The target is a helix-turn-helix protein from Paenibacillaceae, possibly a single domain of it: MDHPLFSETDVITIPELAKRLKIEKQRAYDIVSEPGCPLYDLGGERQKRLIWGDFLNWFRQKYRVASGG

The starting design is an 83-residue helical minibinder: HNMSEEDRKVYKMLLVFVAVVKSDDEIIPAKTFAESFKKQGISKKHADLILKYKEEALKKASPSQRKKLESIINESIEYLRKQ

Modelled complex:
Amino acid sequence: MDHPLFSETDVITIPELAKRLKIEKQRAYDIVSEPGCPLYDLGGERQKRLIWGDFLNWFRQKYRVASGG
Amino acid sequence: HNMSEEDRKVYKMLLVFVAVVKSDDEIIPAKTFAESFKKQGISKKHADLILKYKEEALKKASPSQRKKLESIINESIEYLRKQ
């Protein structure tokens, strides 16, 4: 039986991030280009990865004030 | 589990390596893995730590890729040792 939706230790691509966040791919690329994003870059243009839990922790902290203004 | 921050960093890098090999149809040279380790502050003095977590990370690889991935990880350690 499959686990719940997503594991903290999932290693994902930027297109997969876009799918998980339900946003356009370009928006996902813009987000991960922000300073401090915990992006893993293995040196190739298509060799970029995120660890889901680390990304979420950073993402929530970065956008904390957007929800309440 | 009681992993130090340094242990977690090494393990995370190994998980990223496994994921890239698993999803990418390009051959990833050991030098590329070694340079990625260096970007994270992981050097030849962490060789024993890389070896400690190698087997656990390889469990996440498909069985058909484990031998090749292990060889690449071992070569990347040798690359680090030559620095």
């Amino acid at each position: 039986m499959d686990h719940p939706l997503f594991s903290e230790t999932d290693v994902i691509t930027i297109p997969e991030l876009a799918k998980r966040l339900k946003i356009e791919k370009q928006r996902a690329y813009d987000i991960v280009s922000e300073p401090g994003c915990p992006l893993y870059d293995l040196g190739g243009e298509r060799q970029k990865r995120l660890i889901w839990g680390d990304f979420l922790n950073w993402f929530r902290q970065k956008y904390r004030v957007a929800s309440g203004g | 589990h009681n992993m130090s921050e340094e242990d977690r960093k090494v393990y995370k890098m190994l998980l990223v390596f496994v994921a890239v090999v698993k999803s990418d149809d390009e051959i990833i040279p050991a030098k590329t893995f070694a340079e990625s380790f260096k970007k994270q502050g992981i050097s030849k003095k962490h060789a024993d730590l890389i070896l400690k977590y190698k087997e656990e990370a390889l469990k996440k690889a498909s069985p058909s890729q484990r031998k090749k991935l292990e060889s690449i990880i071992n070569e990347s350690i040798e690359y680090l040792r030559k620095q």

The site is mostly loops: target residues V11, T13, L39, Y40, D41, L42, R46, Q47, R49 and I51, plus D54 on a helix. The binder lays its first helix across them, from K12 beside target D54 to S23 beside target R49, while its second helix rests against target L42. Every structure and outcome here is computed, and no binding has been measured.

## Mutant 1: V16M+T32V+K39R

With V16M+T32V+K39R, the modelled interface deteriorates sharply. Binder V16 had nestled among target Y40, R49 and I51, T32 lay against target L42, and K39 grazed target D41. The mutant has no reliable placement, so its new contacts are unknown. Methionine may be too long for valine's spot, though the other swaps could share the blame.

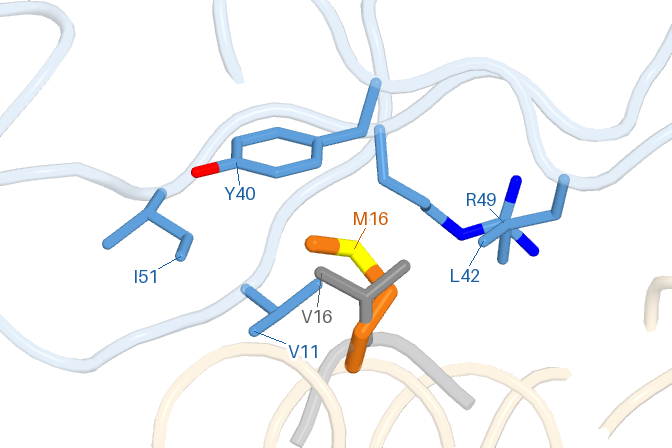
V16M near target Y40, R49 and I51, with the old side chain gray, the new one orange and target residues blue. Dashes in these pictures mark polar contacts in a single prediction; the text counts only contacts that most of the models share.

## Mutant 2: V16L+V20A+S23D+I28T

V16L+V20A+S23D+I28T makes the modelled interface deteriorate badly, with no trustworthy docking. Leucine reshapes binder position 16, while alanine trims the V20 side chain that met target L42, Q47 and R49. The binder's S23 had hydrogen-bonded to R49, and its I28 brushed Q47. Changing both valines plausibly spoils the first helix's fit.

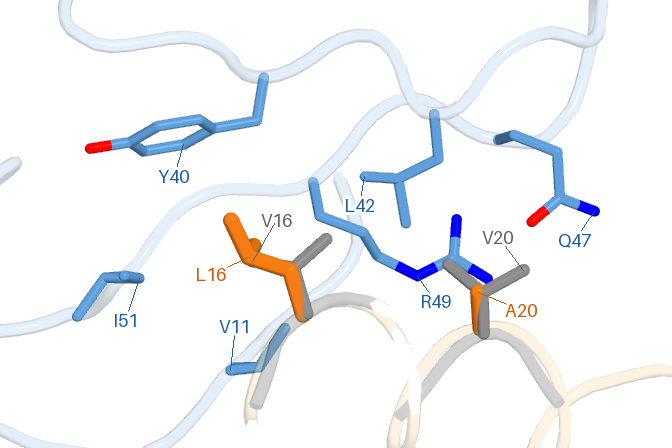
V16L and V20A among target Y40, L42, Q47, R49 and I51.

## Mutant 3: K12Q+S23D+E26A

The swaps are K12Q+S23D+E26A, and the modelled interface deteriorates steeply. Binder Q12 still touches target I51, but trades lysine's salt bridge to target D54 for hydrogen bonds to D54 and Y40. Binder D23 and R8 form salt bridges to R49 and D54 respectively, and A26 only skims Q47. Meanwhile, binder F17 leaves target L42. The new polar contacts apparently cannot make up for what is lost.

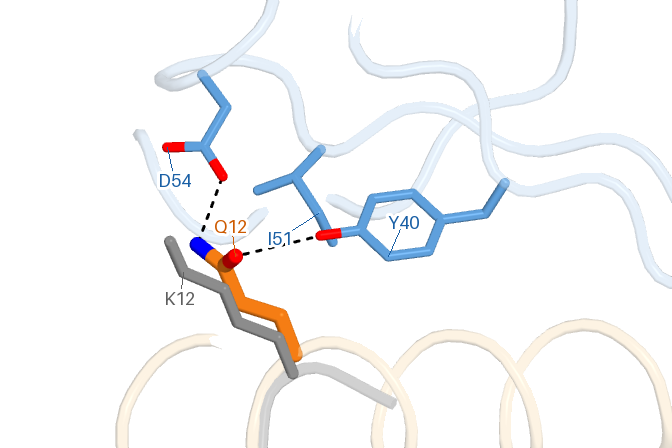
K12Q beside target Y40, I51 and D54.

## Mutant 4: M13I+V16L+F17L

Under M13I+V16L+F17L, the modelled interface deteriorates heavily and the binder's position becomes uncertain. Its M13 had leaned on target Y40, V16 on Y40, R49 and I51, and F17 on L42. All the replacements are hydrophobic, which suggests that side-chain shape matters here as well as greasiness.

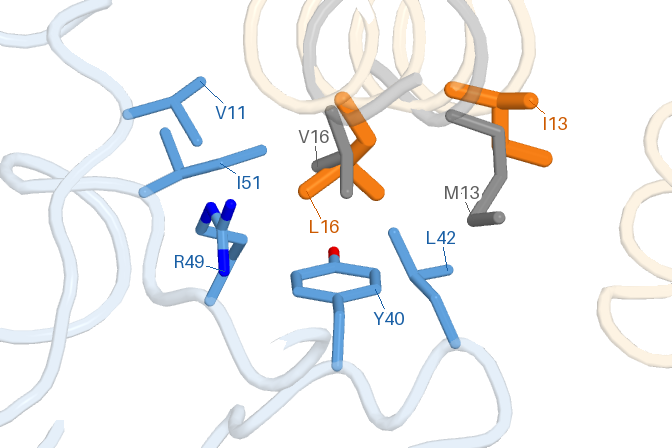
V16L and M13I near target Y40, R49 and I51.

## Mutant 5: K12R+D24S+K39N

K12R+D24S+K39N brings a large deterioration in the modelled interface. Arginine keeps binder position 12 against target I51 and preserves the salt bridge to D54. Binder S24 and N39 give up their predecessors' faint contacts with target Q47 and D41, and binder F17 again slips off L42. Keeping the charge at 12 is not enough in this combination.

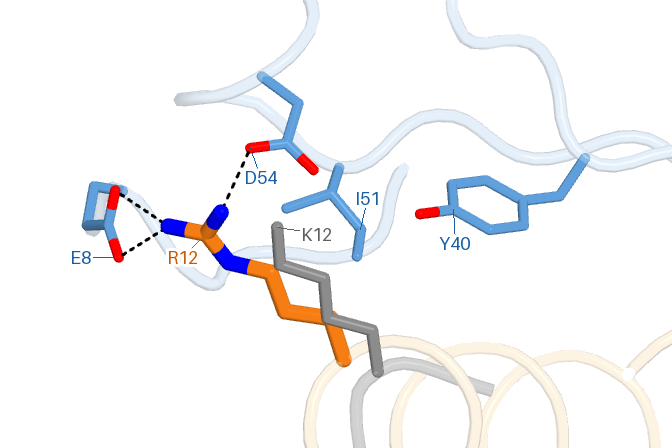
K12R with target Y40, I51 and D54.

## Mutant 6: V16E+D24T+K39G

After V16E+D24T+K39G, the modelled interface deteriorates severely, leaving no dependable arrangement. Binder D24 and K39 had only glancing contacts, but V16 was well surrounded. Glutamate there would press a charge against target Y40 and I51, probably at a cost that nearby R49 cannot repay. Glycine may also loosen the binder's second helix.

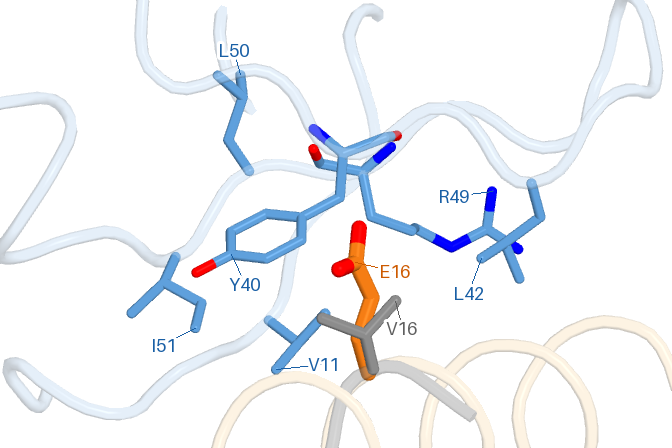
V16E, laid onto the earlier design's pose, near target Y40, R49 and I51.

## Mutant 7: D7E+M13A+S23Q+T32S

With D7E+M13A+S23Q+T32S, the modelled interface improves, and this mutant becomes the current lead. Binder Q23 keeps serine's hydrogen bond to target R49 and, being longer, also bonds to the backbone of target V11. The smaller A13 and S32 ease away from target Y40 and L42, and position 7 stays off the target.

Elsewhere, binder V16 now touches V11, D24 forms a salt bridge with R49, and K39 forms one with D41. Glutamine's reach is an appealing explanation, but trimming the other side chains may also let the binder settle in. All four swaps carry forward.

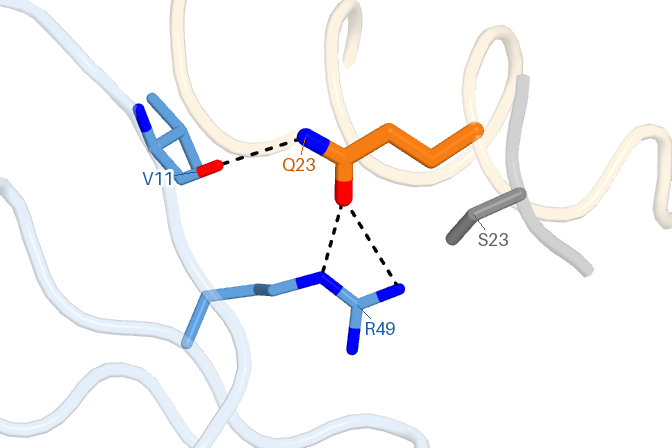
S23Q beside target V11 and R49.

## Mutant 8: V16T+F17W+E26F+Q40M

V16T+F17W+E26F+Q40M causes the modelled interface to deteriorate drastically, and no convincing complex emerges. Threonine has roughly valine's shape but brings a hydroxyl into largely nonpolar surroundings, while tryptophan adds bulk where F17 met target L42. In the current lead, binder E26 hydrogen-bonds to target Q47, which phenylalanine's side chain cannot do, and binder Q40 rests on target Y40. Any of these swaps could contribute.

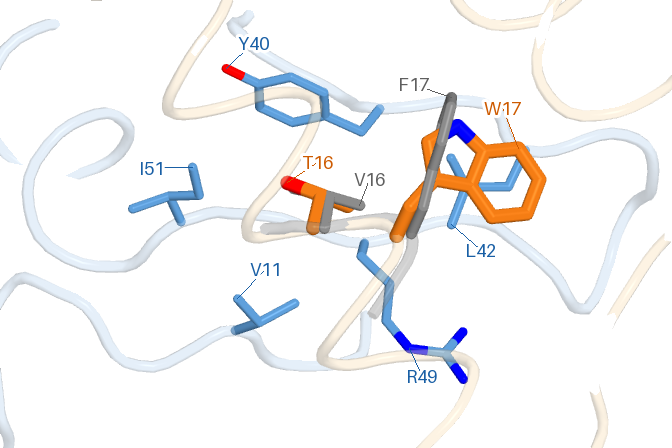
V16T and F17W near target V11, Y40, L42 and I51.

## Mutant 9: V16A+A19V+Q23R+S36A

The modelled interface deteriorates greatly with V16A+A19V+Q23R+S36A. Binder A16 reaches only target Y40, losing V11, R49 and I51, so alanine looks too small for the space. Binder R23 loses the hydrogen bonds to V11 and R49, perhaps repelled by R49's positive charge. The binder's V19 and A36 keep the existing contacts with V11 and L42.

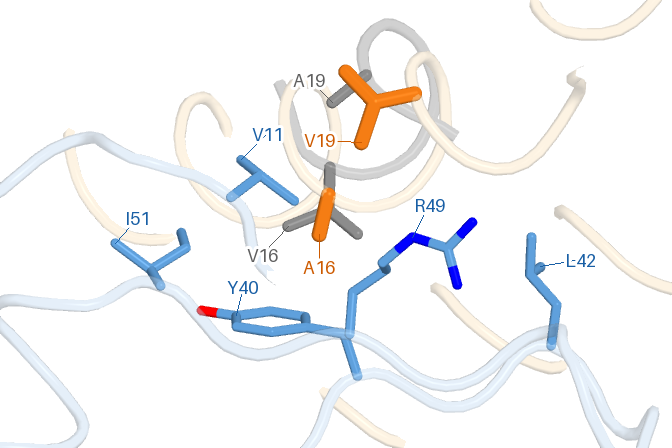
V16A and A19V among target V11, Y40, R49 and I51.

## Mutant 10: K12F+D24I+E26R+S36D

For K12F+D24I+E26R+S36D, the modelled interface deteriorates by a wide margin. Binder F12 lies against target I51 and D54 but cannot form a salt bridge, although binder R8 picks one up. Binder I24 swaps the R49 salt bridge for contact with Q47, and R26 no longer hydrogen-bonds to Q47. Binder D36 stays on target L42, but F17 and F33 leave it, and Q23 lets go of V11's backbone. The damage appears to spread well beyond the swaps.

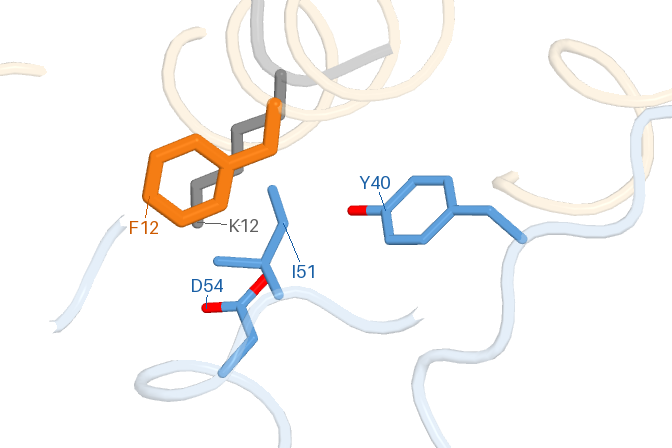
K12F next to target Y40, I51 and D54.

## Mutant 11: Q40N+L51E+I72T

Q40N+L51E+I72T makes the modelled interface deteriorate. Binder N40 rests on target Y40 as glutamine did, and binder positions 51 and 72 have no lasting target contact before or after. Binder E26 does lose its hydrogen bond to Q47. Putting polar residues in place of hydrophobic ones in the third and fourth helices may disturb the binder's own fold.

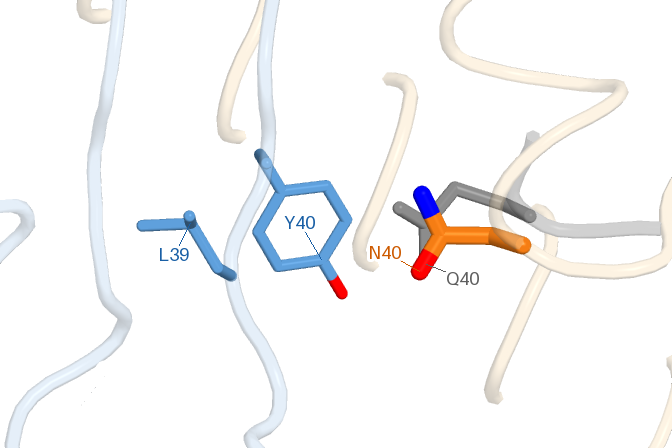
Q40N beside target L39 and Y40.

## Mutant 12: K12F+A19L+Q23D+I28M

With K12F+A19L+Q23D+I28M, the modelled interface deteriorates so far that the binder has no credible placement. Phenylalanine removes the charge that paired with target D54, and leucine may crowd target V11 where alanine fitted. Aspartate cannot donate glutamine's hydrogen bond to the V11 backbone, and methionine replaces the I28 that lay against target Q47. These effects cannot be separated.

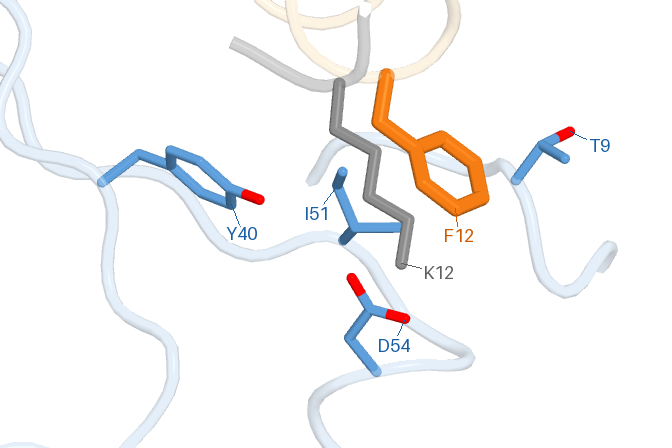
K12F near target Y40, I51 and D54.

## Mutant 13: F17Y+V20I+I28V

The modelled interface deteriorates with F17Y+V20I+I28V. Locally, contacts grow: binder Y17 adds target Y40 to L42, and I20 adds Q47 to L42 and R49, while V28 shifts from Q47 to L42. But binder A19 and Q23 lose their contact and backbone bond with target V11, and E26 loses its bond to Q47. The extra bulk may tilt the first helix away from V11.

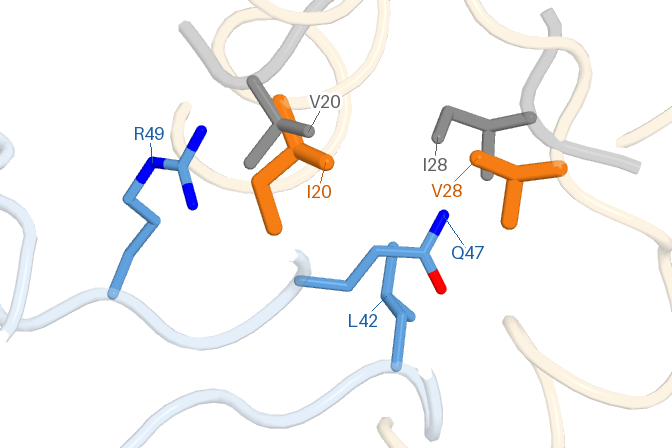
V20I and I28V with target L42, Q47 and R49.

## Mutant 14: H1Q+V10I+Q40N+S76V

H1Q+V10I+Q40N+S76V leads to a major deterioration in the modelled interface. Of the swapped positions, only 40 steadily meets the target, where asparagine stays on Y40 and adds a hydrogen bond to the L39 backbone. However, binder F17 parts from target L42, and binder K39 loses its salt bridge to target D41. Those losses may outweigh the new bond, though their cause is unclear.

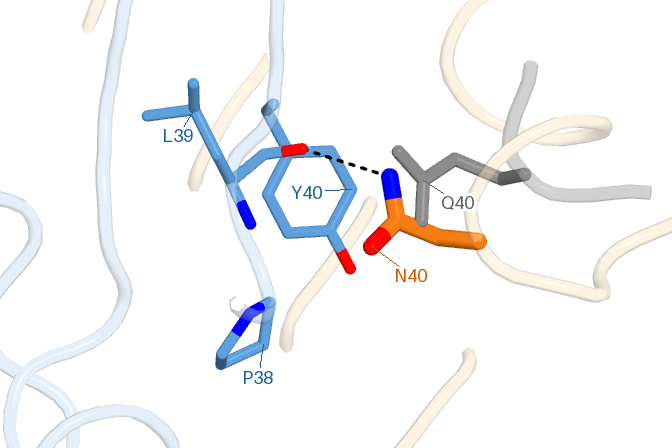
Q40N alongside target P38, L39 and Y40.

## Mutant 15: D25N+E26V+Q40N

Given D25N+E26V+Q40N, the modelled interface deteriorates strongly. Binder N40 keeps its contact with target Y40, and position 25 remains away from the target. Valine at binder position 26 gives up glutamate's hydrogen bond to target Q47. That loss is a suspect, as is the removal of negative charge near target R46 and R49. So is Q40N, which has deteriorated the model in all the company it has kept.

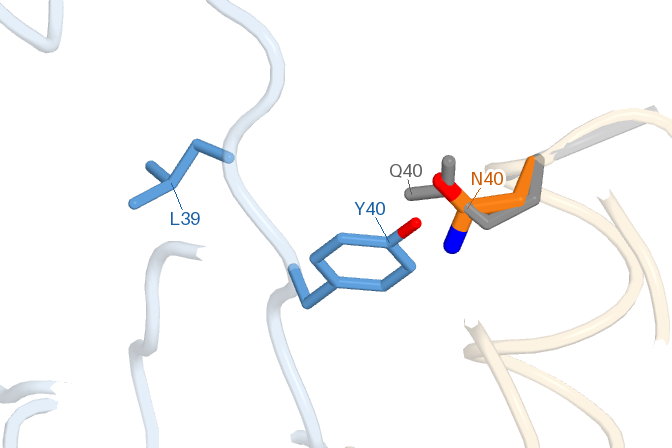
Q40N near target L39 and Y40.

## Mutant 16: F33L+L69I+S71K

With F33L+L69I+S71K, the modelled interface improves, and this mutant becomes the current lead. Binder F33 had pressed on target L42, whereas leucine just grazes it, and positions 69 and 71 stay off the target. The swapped residues' contacts do not explain the gain. The second helix may sit more comfortably, since binder S36 and Q40 hydrogen-bond to the backbone of target D41 and L39 in this model.

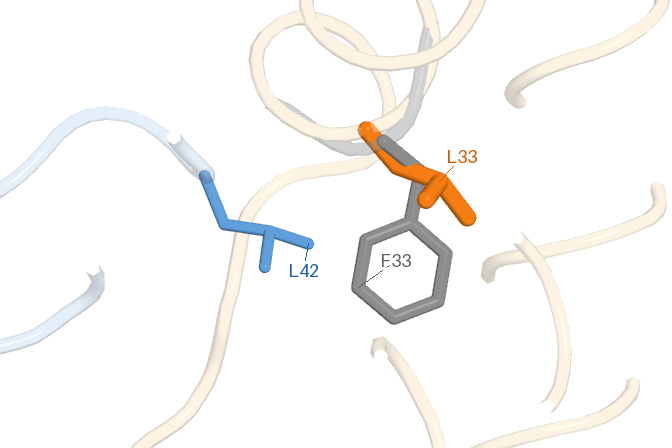
F33L beside target L42.

## What this target wants

The best design is mutant 16, which carries D7E+M13A+S23Q+T32S+F33L+L69I+S71K and has a confidently predicted interface: HNMSEEERKVYKALLVFVAVVKQDDEIIPAKSLAESFKKQGISKKHADLILKYKEEALKKASPSQRKKIEKIINESIEYLRKQ

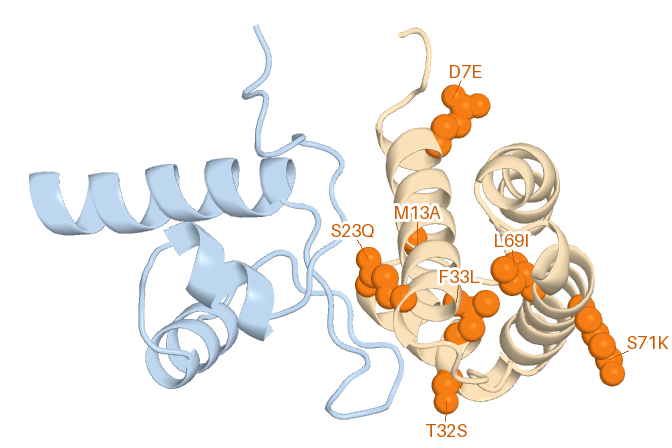
The final complex, with the target pale blue, the binder pale orange and side chains that differ from the start as orange spheres.

The predictions favor a closely fitted hydrophobic face on the binder's first helix. V16 sits among target V11, Y40, R49 and I51, and every mutant replacing it deteriorates sharply. Small A19 meets V11, while F17 and V20 cover target L42, helped by I28 from the loop.

Around that face, they favor matched polar side chains. Binder K12 and K39 supply positive charges for target D54 and D41, and D24 supplies a negative one for R49. Q23 spans R49 and the V11 backbone, E26 bonds to Q47, and S36 and Q40 reach the target's backbone. Smaller residues at binder positions 13, 32 and 33 are compatible with a better model.

The predictions argue against resizing V16 or making it polar, enlarging positions 17 and 20 together, placing arginine at 23, shortening Q40, or stripping the charges from the rim. Because every swap was tested alongside others, these preferences are inferences from combinations.